# Substitutions in a minibinder against an ArsR family regulator

The target is an ArsR family transcriptional regulator from Candidatus Roizmanbacteria.

Target sequence: MYDIPFFSKTKSKILLLLYENPHERYHMRHIERLTKERINSVREALEYLVKKKIATMEAVGRKRFFQSNKHGLFYDELLRMTAKKTGLGGRILTEKPRLGKVRFAFLTAFFYRQSRRKENEIDLCVVGSVSMKEISRIAQEEGARRNIEINYSVMNYEEFTFRKKNKDPFLFSLLEKPRLMLVGSEEDLLISKSEQVSAEKESAQRV

Starting binder: MIRRYESEEKLPGGKIDRSINFQVSDDYLLVKRIYKKGKKVKYKYYKFKNGKAKEISKEEFEKLKKEAE

Predicted complex (target, then binder):
Amino acid sequence: MYDIPFFSKTKSKILLLLYENPHERYHMRHIERLTKERINSVREALEYLVKKKIATMEAVGRKRFFQSNKHGLFYDELLRMTAKKTGLGGRILTEKPRLGKVRFAFLTAFFYRQSRRKENEIDLCVVGSVSMKEISRIAQEEGARRNIEINYSVMNYEEFTFRKKNKDPFLFSLLEKPRLMLVGSEEDLLISKSEQVSAEKESAQRV
Amino acid sequence: MIRRYESEEKLPGGKIDRSINFQVSDDYLLVKRIYKKGKKVKYKYYKFKNGKAKEISKEEFEKLKKEAE
């Protein structure tokens, strides 16, 4: 039976910091500054996270450094949860009402794992009747915050279904790779045109 | 009546690809494709009709779009 971590304020801030930056390590004083939490609370939270194997500690001389635990049982789950609560994914979810009618939104695994990307890889895909200007703004602001280039694809549902029907190489390459759904289900994203019509009829009948 | 919808892809290296789609009917679509990188802009035009795709000239695209309006 797996324990699911409970989030105190300090534990939550530290967890999100470590898992938003999974390849970075932090001294305790650095974590204090970034989280704006009291040093005693930071120490207690870090001790807990290390005990639960959510974080690792490495001693280098007299300094102790803390990092996400890439060998932890829940490493991928914590990356995925963090990607929904903060950063690009958090922005999309929080600002969703201003974006328009979002049918699907997802992050690529390359993005939320911060893996090395290949050519023509994107970080975010949005399907729906949405503001391209707002998506571009969010991507630019998050890119500036992270000092990275954020790449995306935005299309309405009609174009999405057309490209699936015509086996568009870009879309199929994207759909073959692991992803994190922010809006909509993976099942609905991948279904055929005839199955989609049946699902829409069932949804209308439930209303 | 023609339904218009757009898409955008922002790709590595500052490339921006846009489609402006003009849906004439269920089986007839006219597409203006825009490829932008820096100050370079390139256009391509397509007709999708009865399950077949064909690249067409700008002049043919404008003619077909006007006829469908």

All structures and outcomes here are computed predictions, not experimental measurements.

## E to F at position 6, L to T at position 11, F to L at position 48

Is this variant predicted to be affinity-enhancing, affinity-reducing or neutral? Strongly affinity-reducing.

In the parent, here the starting binder, E6 only grazes the target, while L11 and F48 rest against target F170 and F162. The variant has no reliable pose. Shrinking two hydrophobic contacts may be costly, but the substitutions cannot be judged separately.

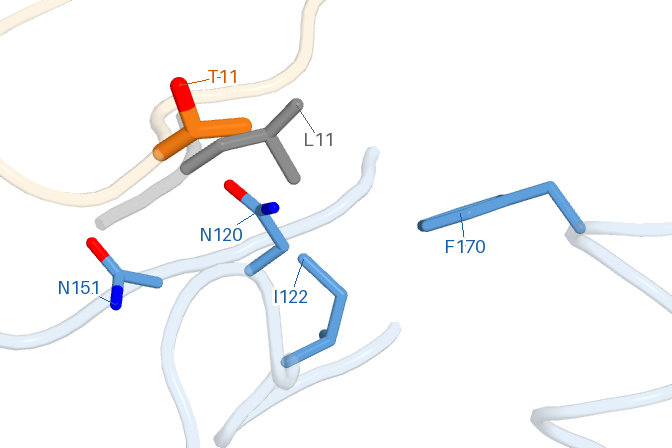
L to T at position 11 near target N120, I122, N151 and F170, with the old side chain gray, the new one orange and target residues blue. Dashes in these pictures mark polar contacts in a single prediction; some don't hold up in repeat predictions, and the text doesn't count them.

## Y to F at position 5, S to A at position 7, L to A at position 29

Up, down or flat: predicted binding after these substitutions? Up, and this variant becomes the parent.

On the binder's first strand, F5 keeps target E158 and E159 but loses N156, and A7 keeps target M155 while giving up a hydrogen bond to E159. On the third strand, A29 still touches target F162, now joined by V31. Binder E9 gains a hydrogen bond to target S153, and the D26 backbone gains one to target K165. Smaller side chains may let the binder settle closer, though no single substitution can be credited.

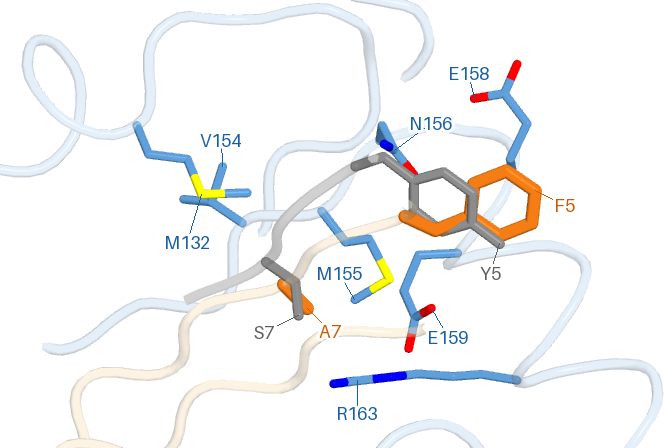
S to A at position 7 and Y to F at position 5, with target M132, V154, M155, N156, E158, E159 and R163.

## E to N at position 6, L to T at position 11, P to K at position 12

Do these substitutions reduce predicted binding? Yes, sharply.

The parent's E6 pairs backbones with target N156, L11 covers target F170, and loop residue P12 lies against target N120, E121 and N151. The variant cannot be placed confidently, so the source of the damage is unclear.

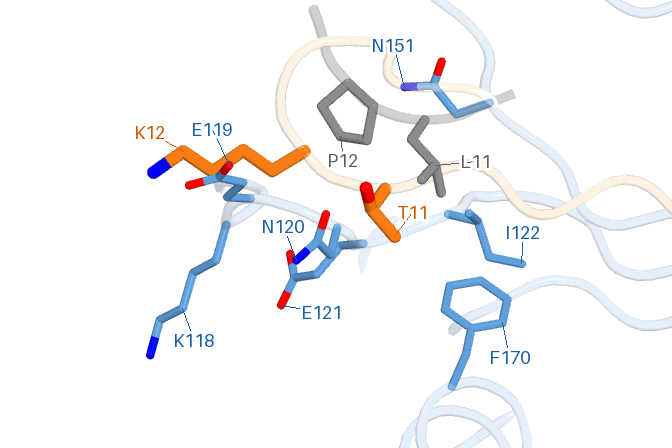
P to K at position 12 and L to T at position 11, overlaid on the parent's pose, with target K118 through I122, N151 and F170.

## E to Y at position 8, E to L at position 9, P to K at position 12

Does this variant weaken or strengthen modelled binding? It weakens it greatly.

Binder E8 hydrogen-bonds to target Y152, while E9 bonds to target S153 and forms a salt bridge with R163. Leucine can make neither of E9's polar links, and the loop also loses its rigid proline. These explanations are tentative, since no dependable pose emerges.

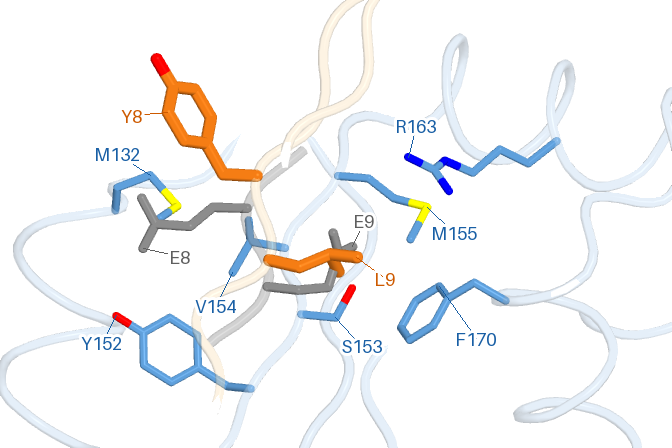
E to L at position 9 and E to Y at position 8, with target M132, Y152 through M155, R163 and F170.

## E to Q at position 6

In a word or two, what is the predicted consequence for binding? Steep decline.

Q6 leans on target M132, but the backbone hydrogen bond to target N156 disappears. Although glutamine is nearly glutamate's shape, the swap appears to disturb the pairing of binder and target strands.

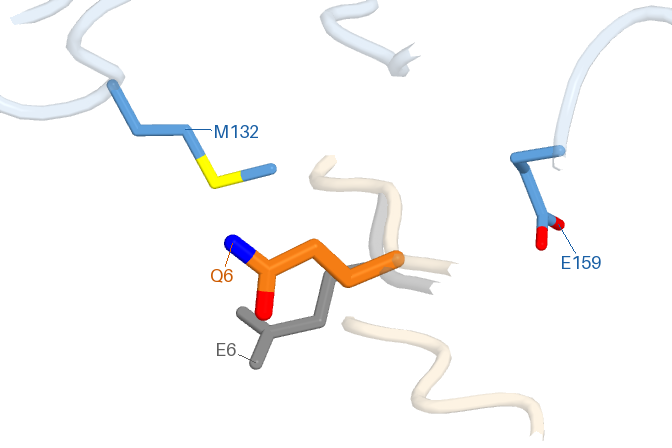
E to Q at position 6, with target M132 and E159.

## P to S at position 12, K to N at position 15, N to V at position 21

In which direction does predicted binding move? Downward, by a wide margin.

S12 makes hydrogen bonds to target R117, E119 and N151. On the second strand, position 15 has no lasting contact either way, and V21 trades a hydrogen bond to target E159 for contact with F162. The binder shifts, breaking K10's links to target E149 and N151 and the G14 backbone bond to E149. The new bonds apparently fail to repay these losses.

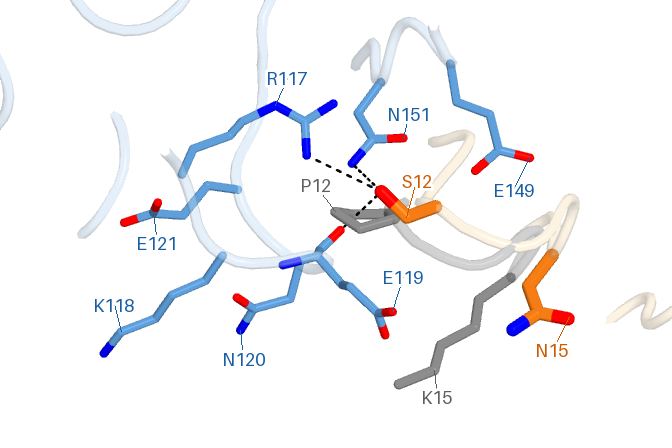
P to S at position 12 and K to N at position 15, with target R117 through E121, E149 and N151.

## E to D at position 8, L to W at position 11, F to G at position 48

How does this variant's predicted affinity classify: enhanced, reduced or unchanged? Greatly reduced.

No trustworthy pose is found. Aspartate may fall short of target Y152, tryptophan may crowd target F170, and glycine removes the fourth-strand ring that lies against target F162 and N166. Any of these could contribute.

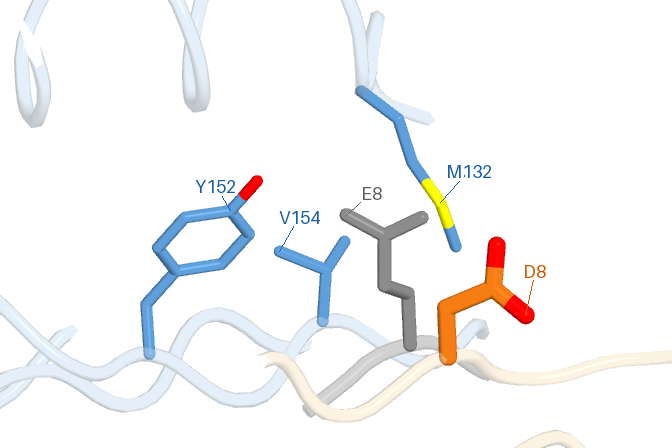
E to D at position 8, with target M132, Y152 and V154.

## E to T at position 9, N to F at position 21, Q to I at position 23

Is modelled binding up, down or flat? Far down.

T9 still bonds to target S153 but loses the R163 salt bridge and the F170 contact. F21 replaces a hydrogen bond to target E159 with packing against E159, F162 and R163. I23 now presses on target F162, while binder V31 leaves it. Added hydrophobic bulk seems a poor exchange for the polar pairs.

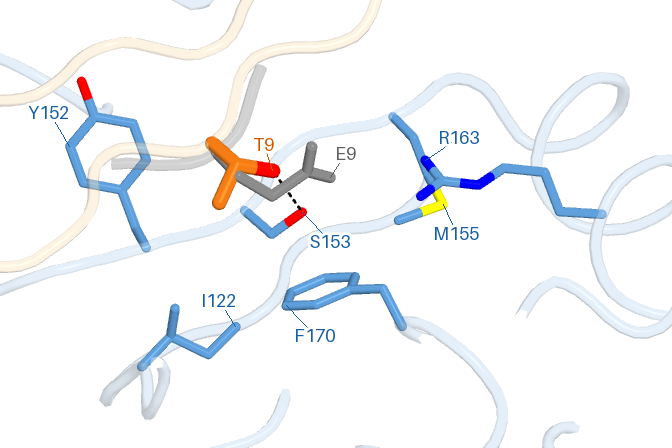
E to T at position 9, with target I122, Y152, S153, M155, R163 and F170.

## E to D at position 6, K to R at position 10, S to M at position 19

Does this variant reduce expected binding? Yes, severely.

In the parent, K10 forms a salt bridge with target E149 and a hydrogen bond with N151, while S19 only brushes target E159 and R163. Arginine keeps the charge but changes its geometry. With three substitutions and no credible pose, the cause stays open.

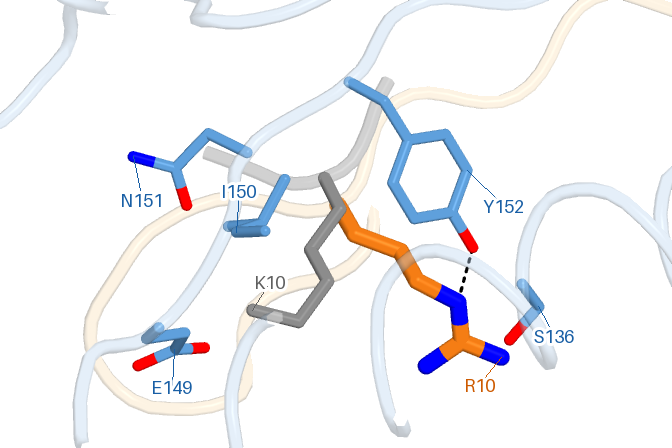
K to R at position 10, with target S136 and E149 through Y152.

## E to W at position 6

Does tryptophan weaken or strengthen predicted binding? It weakens it.

W6 packs against target M132, V154, M155 and N156 and retains the backbone bond to N156. Keeping that bond may be why it suffers less than glutamine, but the contacts do not explain why it trails glutamate.

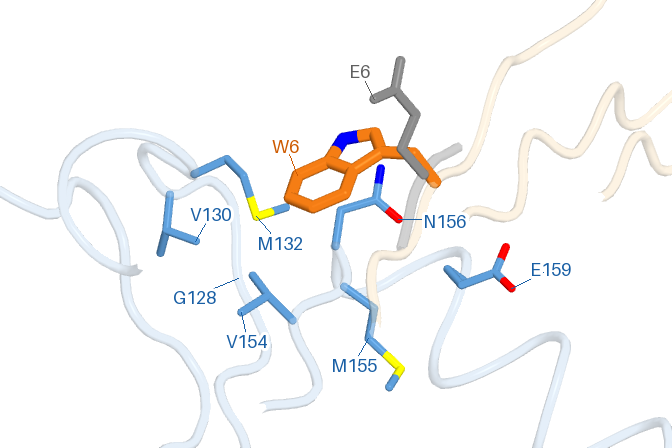
E to W at position 6, with target G128, V130, M132, V154, M155, N156 and E159.

## F to M at position 5, L to R at position 11, Q to G at position 23

What is the modelled effect on binding? Decline.

M5 adds target F162 to its contacts, R11 still lies on target F170, and G23 gives up a marginal touch on F162. Binder R4 and E6 gain backbone bonds to target N156, but V31 loses F162. Placing a charge on a hydrophobic patch and a flexible glycine in a strand may outweigh the gains.

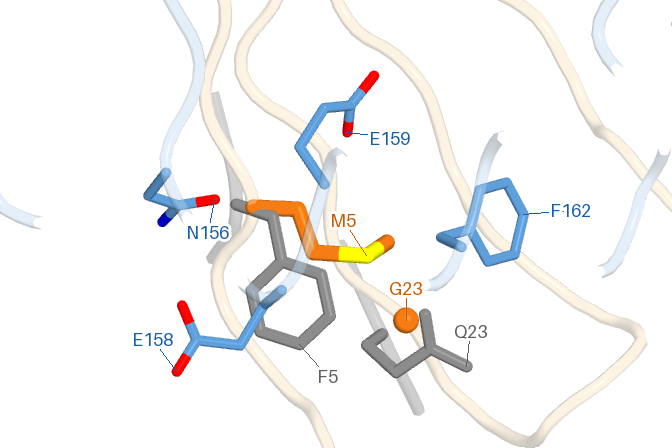
F to M at position 5 and Q to G at position 23, with target N156, E158, E159 and F162.

## K to P at position 10

Which way does computed binding change? Sharply downward.

Besides its side-chain links, K10 pairs backbones with target Y152. Proline lacks both the positive charge and a backbone NH, and it fits strands poorly, which probably explains why no convincing pose remains.

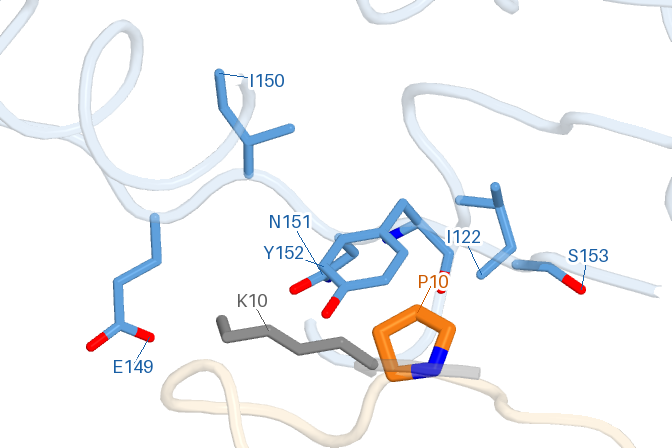
K to P at position 10, with target I122 and E149 through S153.

## L to V at position 11

Is valine predicted to enhance affinity, reduce it or leave it alone? To reduce it greatly.

V11 loses target F170 and merely skims E149 and N151. This lone substitution suggests that hydrophobicity is not enough: the side chain also needs the reach of leucine.

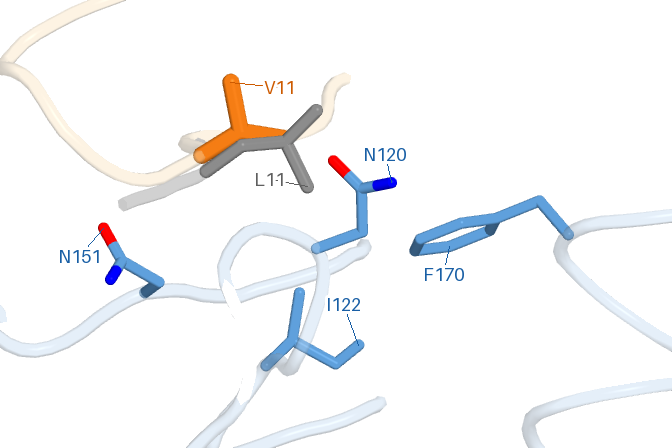
L to V at position 11, with target N120, I122, N151 and F170.

## E to R at position 6

Up, down or flat for predicted binding? Down, steeply.

R6 makes only glancing contacts and loses the backbone bond to target N156. Further along, binder E8 loses its side-chain contacts with target Y152, and K10 its hydrogen bond to target N151. The charge reversal seems to unsettle much of the strand.

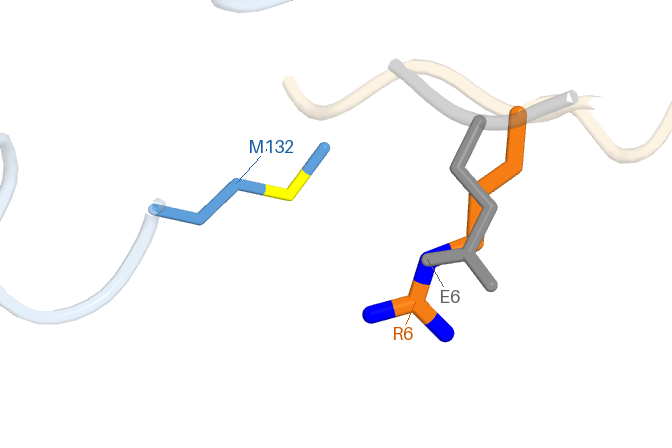
E to R at position 6, with target M132.

## D to N at position 27

Does this substitution reduce predicted binding? No, it increases it greatly, and the variant is carried forward.

In this binder loop, D27 hardly reaches target K165, whereas N27 hydrogen-bonds to it. Binder E6 also gains another backbone bond to target N156. Removing a negative charge near a lysine might seem unhelpful, but the neutral amide may be better placed beside the binder's acidic D26.

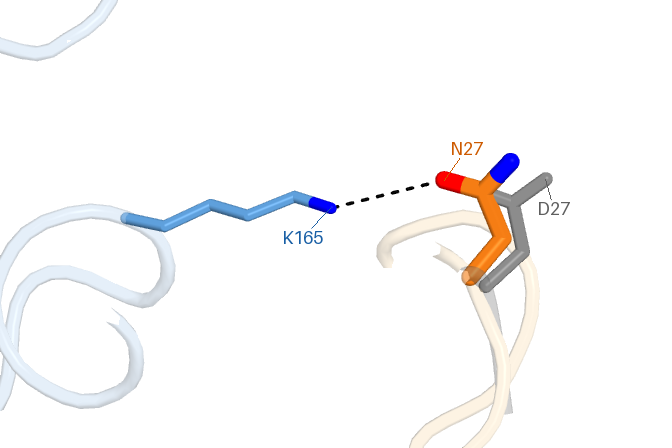
D to N at position 27, with target K165.

## What the target asks of a binder

The best design carries Y to F at position 5, S to A at position 7, L to A at position 29 and D to N at position 27. It has a confidently modelled interface and is predicted to bind far better than the starting binder.

Final binder: MIRRFEAEEKLPGGKIDRSINFQVSDNYALVKRIYKKGKKVKYKYYKFKNGKAKEISKEEFEKLKKEAE

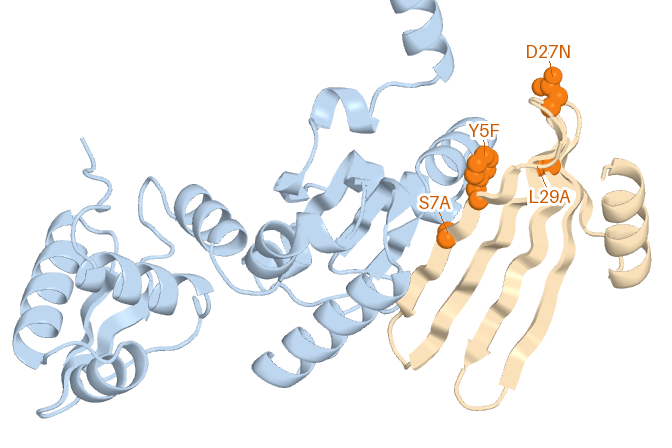
The whole final complex, with the target pale blue, the binder pale orange and side chains that differ from the start as orange spheres.

The predictions favor a first binder strand that pairs its backbone with target Y152, V154 and N156. Along it, they favor E6 over every replacement tried, E8 for target Y152, E9 for target S153 and R163, K10 for target E149 and N151, and L11 for target F170. They also lean toward keeping binder P12 and N21, though each changes only alongside other substitutions.

Around target F162, the favored arrangement is binder A29, V31 and F48, with F5 and A7 on the first strand and a neutral hydrogen-bonding N27 for target K165. The predictions disfavor proline at binder position 10, a shorter side chain at position 11, and exchanging established polar pairs for extra packing.